Designing an antibody Fv against a DUF2190 family protein

An aspartate, the last of three in a row, was the landmark of this site on the target, a DUF2190 family protein. Both chains of the starting antibody Fv reached it, and the interface extended across neighbouring strands and loops. All structures and binding outcomes here were computed, and none came from an assay.

Target sequence: MIRTGNEKLDSRTLLLPVASGESITEATMVAIGADGYAVPATAAAGLIVAGVAMEPADNSGGEAGDMQVLVRRGAFVFDNSATVANAVKKTDILKTCYIEDSVTVSMSSTGSSPAGTVLAVDDDGVTVEFNQPTMPATNN

Starting Fv: VH: QVQLVQSGAEVKKPGASVKVSCKASGYTFTKYKMHWVRQAPGQGLEWMGRIKRKDDSTKYAPRLQDRVTMTRDTSTSTVYMELSSLRSEDTAVYYCARGTPNGITYWGQGTTVTVSS VL: DVVMTQSPLSLPVTLGQPASISCKSSQSLDEDVGGSYLNWFQQRPGQSPRRLIYWFFKQASGVPDRFSGSGSGTDFTLKISRVEAEDVGVYYCMQKYRGRVTFGQGTRLEIK

Structure prediction before any mutation:
Amino acid sequence: MIRTGNEKLDSRTLLLPVASGESITEATMVAIGADGYAVPATAAAGLIVAGVAMEPADNSGGEAGDMQVLVRRGAFVFDNSATVANAVKKTDILKTCYIEDSVTVSMSSTGSSPAGTVLAVDDDGVTVEFNQPTMPATNN
Amino acid sequence: QVQLVQSGAEVKKPGASVKVSCKASGYTFTKYKMHWVRQAPGQGLEWMGRIKRKDDSTKYAPRLQDRVTMTRDTSTSTVYMELSSLRSEDTAVYYCARGTPNGITYWGQGTTVTVSS
Amino acid sequence: DVVMTQSPLSLPVTLGQPASISCKSSQSLDEDVGGSYLNWFQQRPGQSPRRLIYWFFKQASGVPDRFSGSGSGTDFTLKISRVEAEDVGVYYCMQKYRGRVTFGQGTRLEIK
């Protein structure tokens, strides 16, 4: 809640090095790739979702780790998939949803990575939780 | 640099409609929702509604839902707010503002709409 | 809807002194389960509002360190450690919950 002045001591906040050539937009989903660097979340296998970018981080002209991104864990609202077959439904609460893009989630795991745990579904979108190092509904 | 540039001031008669535009630049237009907020003279901020980034679905404040329509044109990166059946109490400065999952970030310069009988 | 109640509504302050603005919500703002967040905005005379604090306590870019946010649950505070002449204006708390936004009534800060 109240931060100290020296570092990110809040357990929900991560400071992650950004991959070479990547640009991360505020309030979008951030993932960690196989090399351990932060990237914008995409529908790709092998990503670990870290949370939501609290501020932009533009490493488009840098080497890996030249920029860092401040990432917030917690629960956030994302767009639901516009593809009806893949849309997250209220019957999916407490199930794992998957990355569609850096602002969108779906129930399709095909060619993608887990985003987080579904907490709510309404006309504003899907509330997704990133609080756990492993999701309760998965066999990590 | 993020900018939201709104259309100019409007003077209207009661019963008319007004359509205010908000042109966005400096960011990927389709990644963010757009909100509209108004402020009557000497009063606080009143949320009017928002339009979603992936489709044109909208959510409006209950007080206004029968009179407000929000639309967008992704080809020009422009959002519109139309308020119909204007009354004198609709006299206000109307703001567009970019939304995020956690709130509202950048605001337009405001558009003054004056409704006088 | 979530009602946001600010106090005081008028806050005269001597230059260089601290100021404190309270915001109370009608329901708990809990980012873990509700997806709701507290924000603070400053509106200087004749200007559009600008973001000061978001995600409860994070300073927006270009906001001086003298501004800080604190609180939890239903009770939140914006503090200005040393008021400067440029801080004159109206301050609003704001929350978003399930796509709906509500603002506090505003606190007018003036120099005495």
């Amino acid at each position: 809640m109240i931060r100290t002045g020296n570092e990110k001591l809040d357990s929900r906040t991560l400071l992650l090095p950004v991959a070479s050539g990547e640009s991360i937009t505020e309030a979008t989903m951030v993932a960690i790739g196989a090399d351990g660097y932060a990237v914008p979340a995409t529908a790709a296998a092998g990503l670990i979702v870290a949370g939501v970018a609290m501020e932009p981080a533009d490493n488009s002209g840098g080497e890996a780790g030249d920029m860092q991104v401040l990432v917030r864990r917690g629960a956030f609202v994302f767009d639901n998939s516009a593809t009806v077959a893949n849309a997250v439904k209220k019957t999916d609460i407490l199930k794992t949803c998957y990355i569609e893009d850096s602002v969108t989630v779906s129930m399709s795991s095909t060619g993608s990575s887990p985003a987080g745990t579904v907490l709510a579904v309404d006309d504003d979108g899907v509330t997704v939780e990133f609080n756990q190092p492993t999701m309760p509904a998965t066999n990590n | 640099q993020v900018q939201l540039v709104q259309s100019g001031a409007e003077v209207k008669k009661p019963g008319a409609s007004v359509k205010v535009s908000c042109k966005a630049s400096g960011y990927t237009f389709t990644k963010y929702k757009m909100h509209w907020v108004r402020q009557a003279p000497g009063q606080g901020l009143e949320w009017m509604g928002r339009i979603k980034r992936k489709d044109d679905s909208t959510k409006y404040a209950p007080r206004l839902q029968d009179r407000v329509t929000m639309t967008r044109d992704t080809s020009t990166s422009t959002v519109y707010m139309e308020l119909s059946s204007l009354r004198s109490e609709d006299t206000a400065v109307y703001y567009c503002a970019r939304g995020t999952p956690n709130g509202i970030t950048y605001w337009g310069q405001g558009t003054t709409v004056t409704v006088s009988s | 809807d979530v009602v946001m109640t600010q106090s005081p509504l008028s806050l005269p302050v001597t230059l260089g002194q601290p100021a404190s603005i309270s915001c109370k919500s009608s329901q708990s703002l809990d980012e873990d389960v509700g997806g709701s967040y507290l924000n603070w905005f400053q509106q200087r005379p004749g200007q559009s509002p600008r973001r000061l604090i978001y995600w409860f306590f994070k300073q927006a870019s270009g906001v001086p360190d003298r501004f800080s946010g604190s609180g939890s649950g239903t009770d939140f505070t914006l503090k200005i450690s040393r008021v400067e002449a440029e801080d004159v204006g109206v301050y609003y708390c704001m929350q978003k919950y399930r796509g709906r936004v509500t603002f506090g009534q505003g606190t007018r800060l003036e120099i005495k």

Numbering is sequential along each chain rather than by an antibody scheme. Each round edited the incumbent, the best design up to that point.

Round 1. Heavy-chain Y32L+R50Y replaced a tyrosine that lay against target Thr25 and hydrogen-bonded to the Glu26 backbone, and an arginine paired with that aspartate, Asp124. Computed binding was about unchanged, so the starting design stayed. The pose shifted, with the leucine only grazing target Val103 and the new tyrosine grazing Asp124. Target Asp79 swapped its salt bridge from heavy-chain Arg53 to Lys33, so rearrangement may have offset the losses.

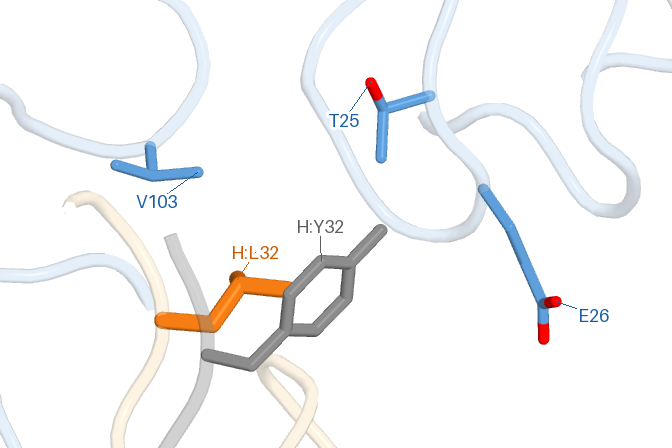
Heavy-chain Y32L is shown with target Thr25, Glu26 and Val103, with the old side chain gray, the new one orange and the target residues blue. These views use one predicted model apiece and draw its polar contacts as dashes; some don't hold up in repeat predictions, and the text doesn't count them.

Round 2. Light-chain R98K exchanged an arginine that formed a salt bridge with target Asp122. The edit was predicted to be harmless but was not kept. The lysine merely brushed target Asp124, and light-chain Trp55 lost contact with target Ala53. The bridge seemed dispensable, perhaps because a positive charge remained near the aspartates.

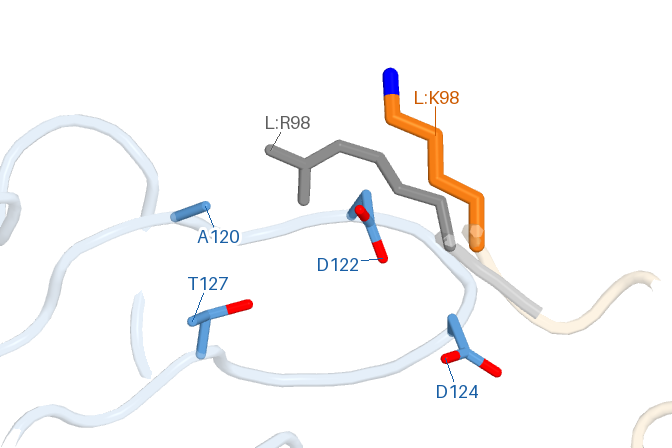
Light-chain R98K is shown with target Ala120, Asp122, Asp124 and Thr127.

Round 3. Heavy-chain R50S put a small polar residue in place of the arginine bridging to target Asp124. It underperformed in silico and was dropped. No reliable pose emerged. Since tyrosine had been tolerated here alongside Y32L, lost bulk may have mattered more than lost charge.

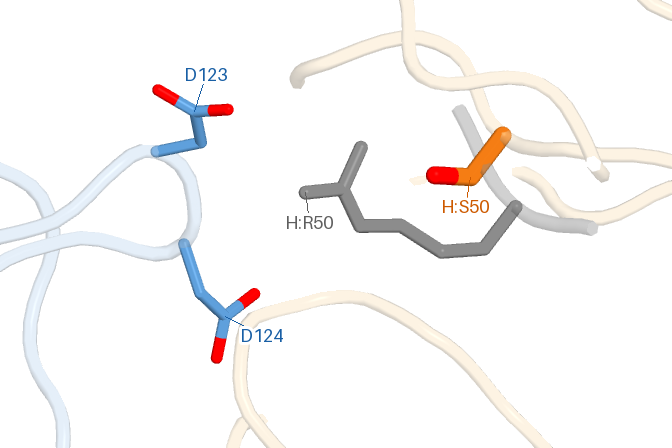
Heavy-chain R50S is shown with target Asp123 and Asp124.

Round 4. Light-chain W55L shrank a tryptophan that rested on target Val52, Ala53, Met54, Arg72 and Phe76. Predicted affinity decreased, and the incumbent stood. The variant could not be placed with confidence, but leucine probably covered too little of this broad, mostly nonpolar patch.

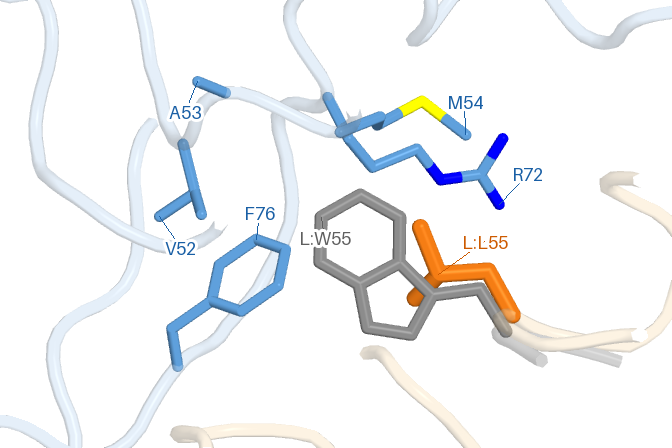
Light-chain W55L is shown with target Val52, Ala53, Met54, Arg72 and Phe76.

Round 5. Heavy-chain R50K + light-chain Y37V altered the arginine paired with target Asp124 and a tyrosine that touched target Phe76 and hydrogen-bonded to the Ala75 backbone. The calculation strongly disfavored the pair, which was discarded. There was no dependable pose to inspect. Valine cannot make that side-chain hydrogen bond and lysine is shorter than arginine, but neither edit could be blamed separately.

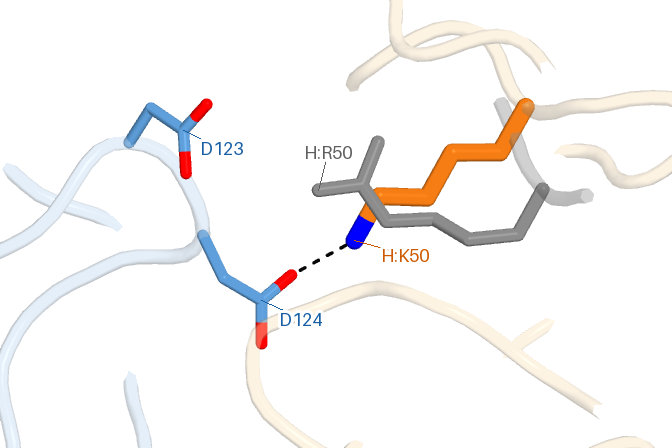
Heavy-chain R50K is shown with target Asp123 and Asp124.

Round 6. Light-chain R98I placed a branched hydrocarbon where arginine had paired with target Asp122. Computed binding went down sharply, so the arginine stayed. The binding geometry was uncertain. Taken with the tolerated lysine, this suggested that the acidic stretch suited a flexible, positive neighbour.

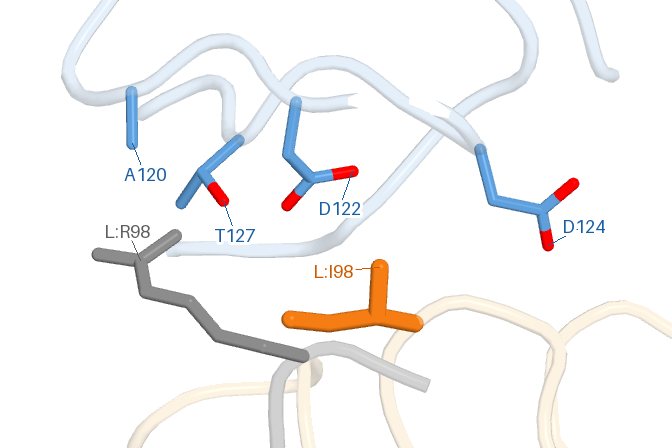
Light-chain R98I is shown with target Ala120, Asp122, Asp124 and Thr127.

Round 7. Light-chain E31F replaced a glutamate that bridged to target Arg12 and Arg72 and shared a backbone hydrogen bond with Ala75. The edit was predicted to be harmful and was set aside. No trustworthy pose resulted, though a bulky ring may have fitted poorly beside the target's arginines.

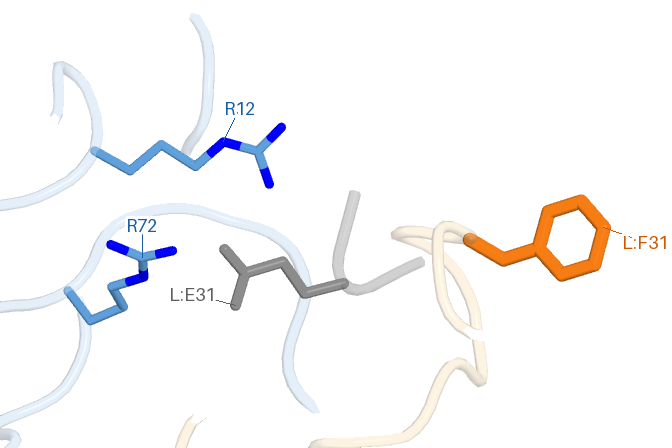
Light-chain E31F, laid onto the earlier design's pose, is shown with target Arg12 and Arg72.

Round 8. Heavy-chain T100N+N102F changed CDR-H3, where the threonine touched target Ala27 and the asparagine had no steady partner. The variant far outperformed the starting design in silico and became the incumbent. Heavy-chain Asn100 kept the Ala27 contact and hydrogen-bonded to target Glu26, while heavy-chain Phe102 spread over target Glu26, Ala27, Val52, Met54 and Phe76. Among other shifts, the hydrogen bond to the target Asp124 backbone passed from heavy-chain Lys33 to Lys52. Nonpolar burial and the new polar bond could both have contributed, as neither edit was made alone.

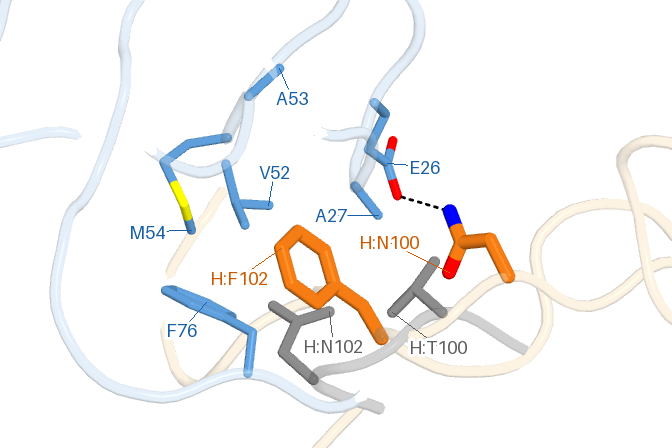
Heavy-chain T100N+N102F is shown with target Glu26, Ala27, Val52, Met54 and Phe76.

Round 9. Light-chain F57S removed a ring that lay along target Arg3, Gly5 and Asn6 in the new incumbent. Predicted affinity held roughly steady, and the edit was not adopted. The serine touched target Gly5 and hydrogen-bonded to the Thr4 backbone. That bond, or contacts gained elsewhere with target Phe76, Phe78 and Asp79, may have compensated for the ring.

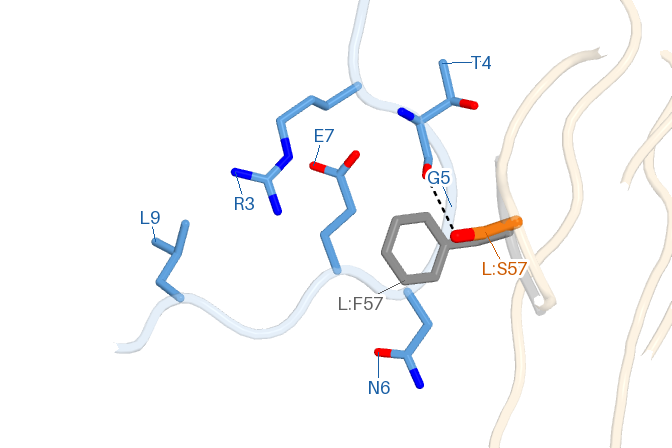
Light-chain F57S is shown with target Arg3, Thr4, Gly5 and Asn6.

Round 10. Light-chain Y37W enlarged a tyrosine that by now only skimmed target Phe76 and Val77. It was disfavored by the calculation, and tyrosine stayed. The tryptophan did settle against target Phe76, and heavy-chain Lys54 regained a hydrogen bond to target Thr104, but heavy-chain Lys52 lost its bond to the target Asp124 backbone. The larger ring may have nudged the interface out of register.

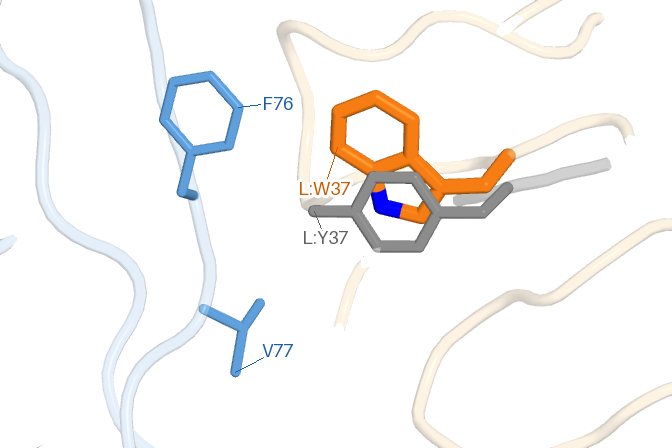
Light-chain Y37W is shown with target Phe76 and Val77.

Round 11. Light-chain V33D put an acid in place of a CDR-L1 valine at the fringe of target Ala75 and Thr127. Computed binding went up, and the edit was carried forward. The aspartate was just as peripheral, and salt bridges were lost from heavy-chain Lys54 to target Glu100 and from light-chain Glu31 to target Arg12. The contacts did not explain the gain.

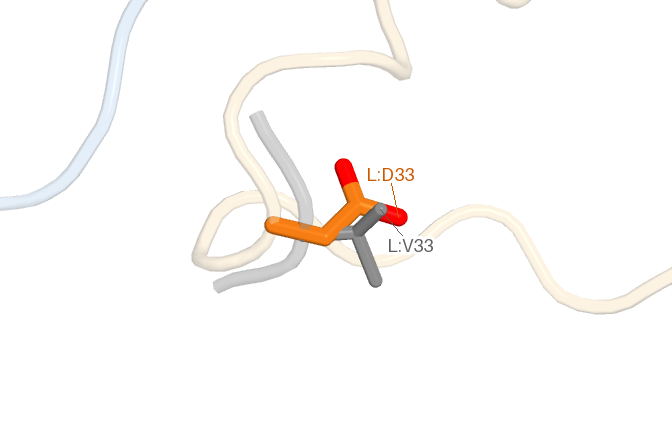
Light-chain V33D is shown with no target residue near enough to draw.

Round 12. Heavy-chain N100Y replaced the asparagine that hydrogen-bonded to target Glu26 and leaned on Ala27. Predicted affinity decreased steeply, leaving the incumbent in place. Tyrosine kept the Ala27 contact but not the hydrogen bond, and heavy-chain Phe102 also came away from target Glu26. The ring probably crowded this spot, at a cost that polar contacts gained elsewhere did not repay.

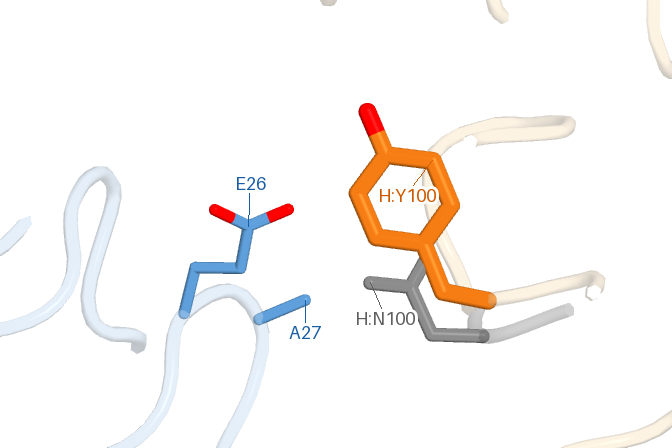
Heavy-chain N100Y is shown with target Glu26 and Ala27.

Round 13. Heavy-chain P101M exchanged a CDR-H3 proline that sat against target Ala27. The edit was predicted to be helpful and joined the incumbent. Methionine reached target Val52, Phe76 and Phe78, and its long, flexible side chain likely filled this nonpolar strand surface better. Meanwhile, heavy-chain Lys54 recovered its bridge to target Glu100, and heavy-chain Lys33 lost its bridge to target Asp124.

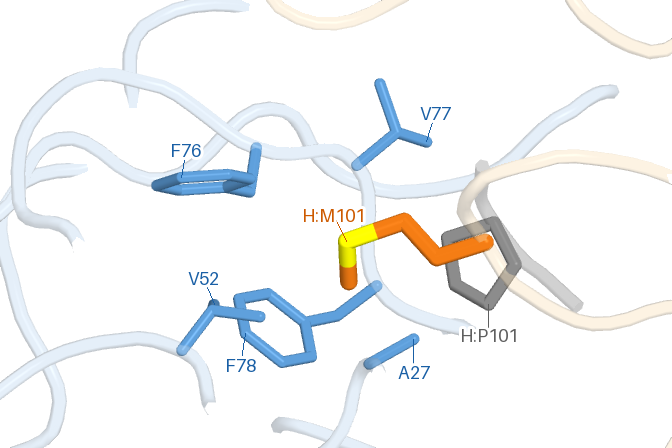
Heavy-chain P101M is shown with target Ala27, Val52, Phe76 and Phe78.

Round 14. Heavy-chain N100L swapped the asparagine at target Glu26 and Ala27 for a nonpolar residue of similar size. The variant underperformed in silico and was not retained. Leucine touched both target residues but offered no side-chain hydrogen bond. With other contacts unchanged, that bond, also missing with tyrosine, was the likeliest reason.

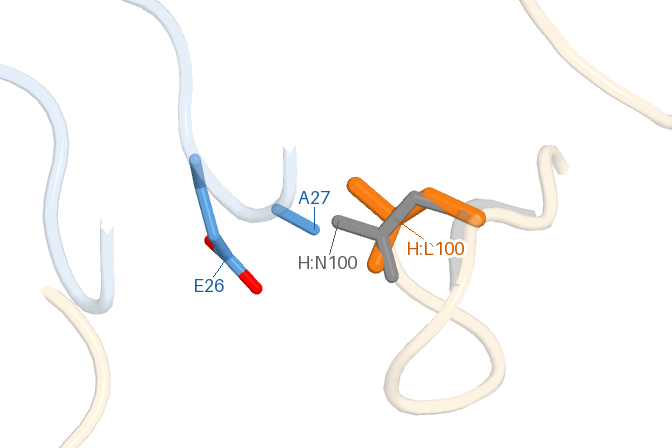
Heavy-chain N100L is shown with target Glu26 and Ala27.

Round 15. Light-chain E31P replaced the glutamate, which was again bridging to both target Arg12 and Arg72. The calculation showed no clear preference, so the incumbent remained. Proline made no lasting contact, but light-chain Asp32 picked up target Arg72, and light-chain Phe57 gained contact with target Asn6 and Glu7. The neighbouring acid apparently covered for the glutamate, so charge loss alone probably did not explain E31F.

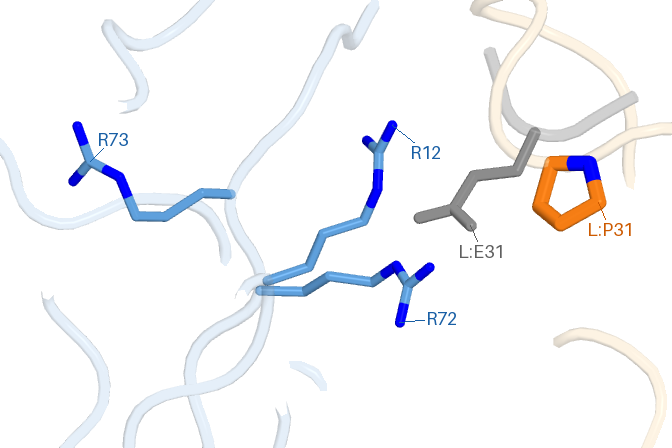
Light-chain E31P is shown with target Arg12, Arg72 and Arg73.

The best design overall came from round 13 and carried heavy-chain T100N+P101M+N102F and light-chain V33D. It far outperformed the start in silico, and its interface was modelled with confidence.

Final Fv: VH: QVQLVQSGAEVKKPGASVKVSCKASGYTFTKYKMHWVRQAPGQGLEWMGRIKRKDDSTKYAPRLQDRVTMTRDTSTSTVYMELSSLRSEDTAVYYCARGNMFGITYWGQGTTVTVSS VL: DVVMTQSPLSLPVTLGQPASISCKSSQSLDEDDGGSYLNWFQQRPGQSPRRLIYWFFKQASGVPDRFSGSGSGTDFTLKISRVEAEDVGVYYCMQKYRGRVTFGQGTRLEIK

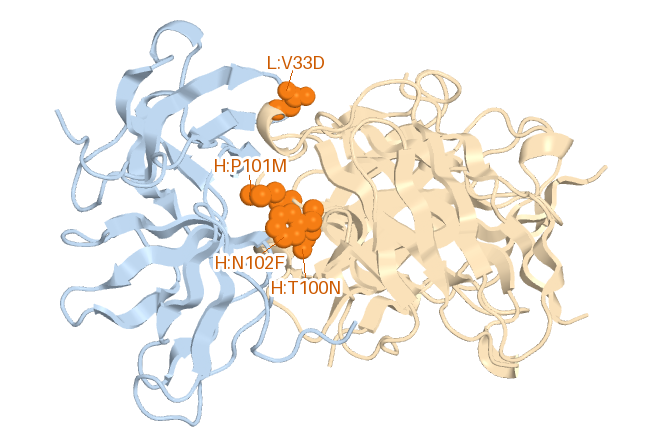
The final complex is shown with the target pale blue, the binder pale orange and the side chains that differ from the start as orange spheres.

For this target, the predictions favored a nonpolar centre ringed by matching charges. Heavy-chain Met101 and Phe102, one flexible and one aromatic, covered target Val52, Met54, Phe76 and Phe78, with the broad ring of light-chain Trp55 alongside. Heavy-chain position 100 was best served by a compact hydrogen-bond donor facing target Glu26.

Around that centre, basic residues at heavy-chain positions 50, 52, 53, 54 and 59 and light-chain position 98 met target Asp79, Glu100, Asp101 and Asp122 to Asp124. Light-chain Arg51 and Lys58 met target glutamates, while light-chain Glu31 and Asp32 faced target Arg12 and Arg72, although proline could replace the glutamate. Aspartate was favored at light-chain position 33 for no evident reason. The predictions argued against serine at heavy-chain position 50, tyrosine or leucine at heavy-chain position 100, and the light-chain edits E31F, Y37W, W55L and R98I.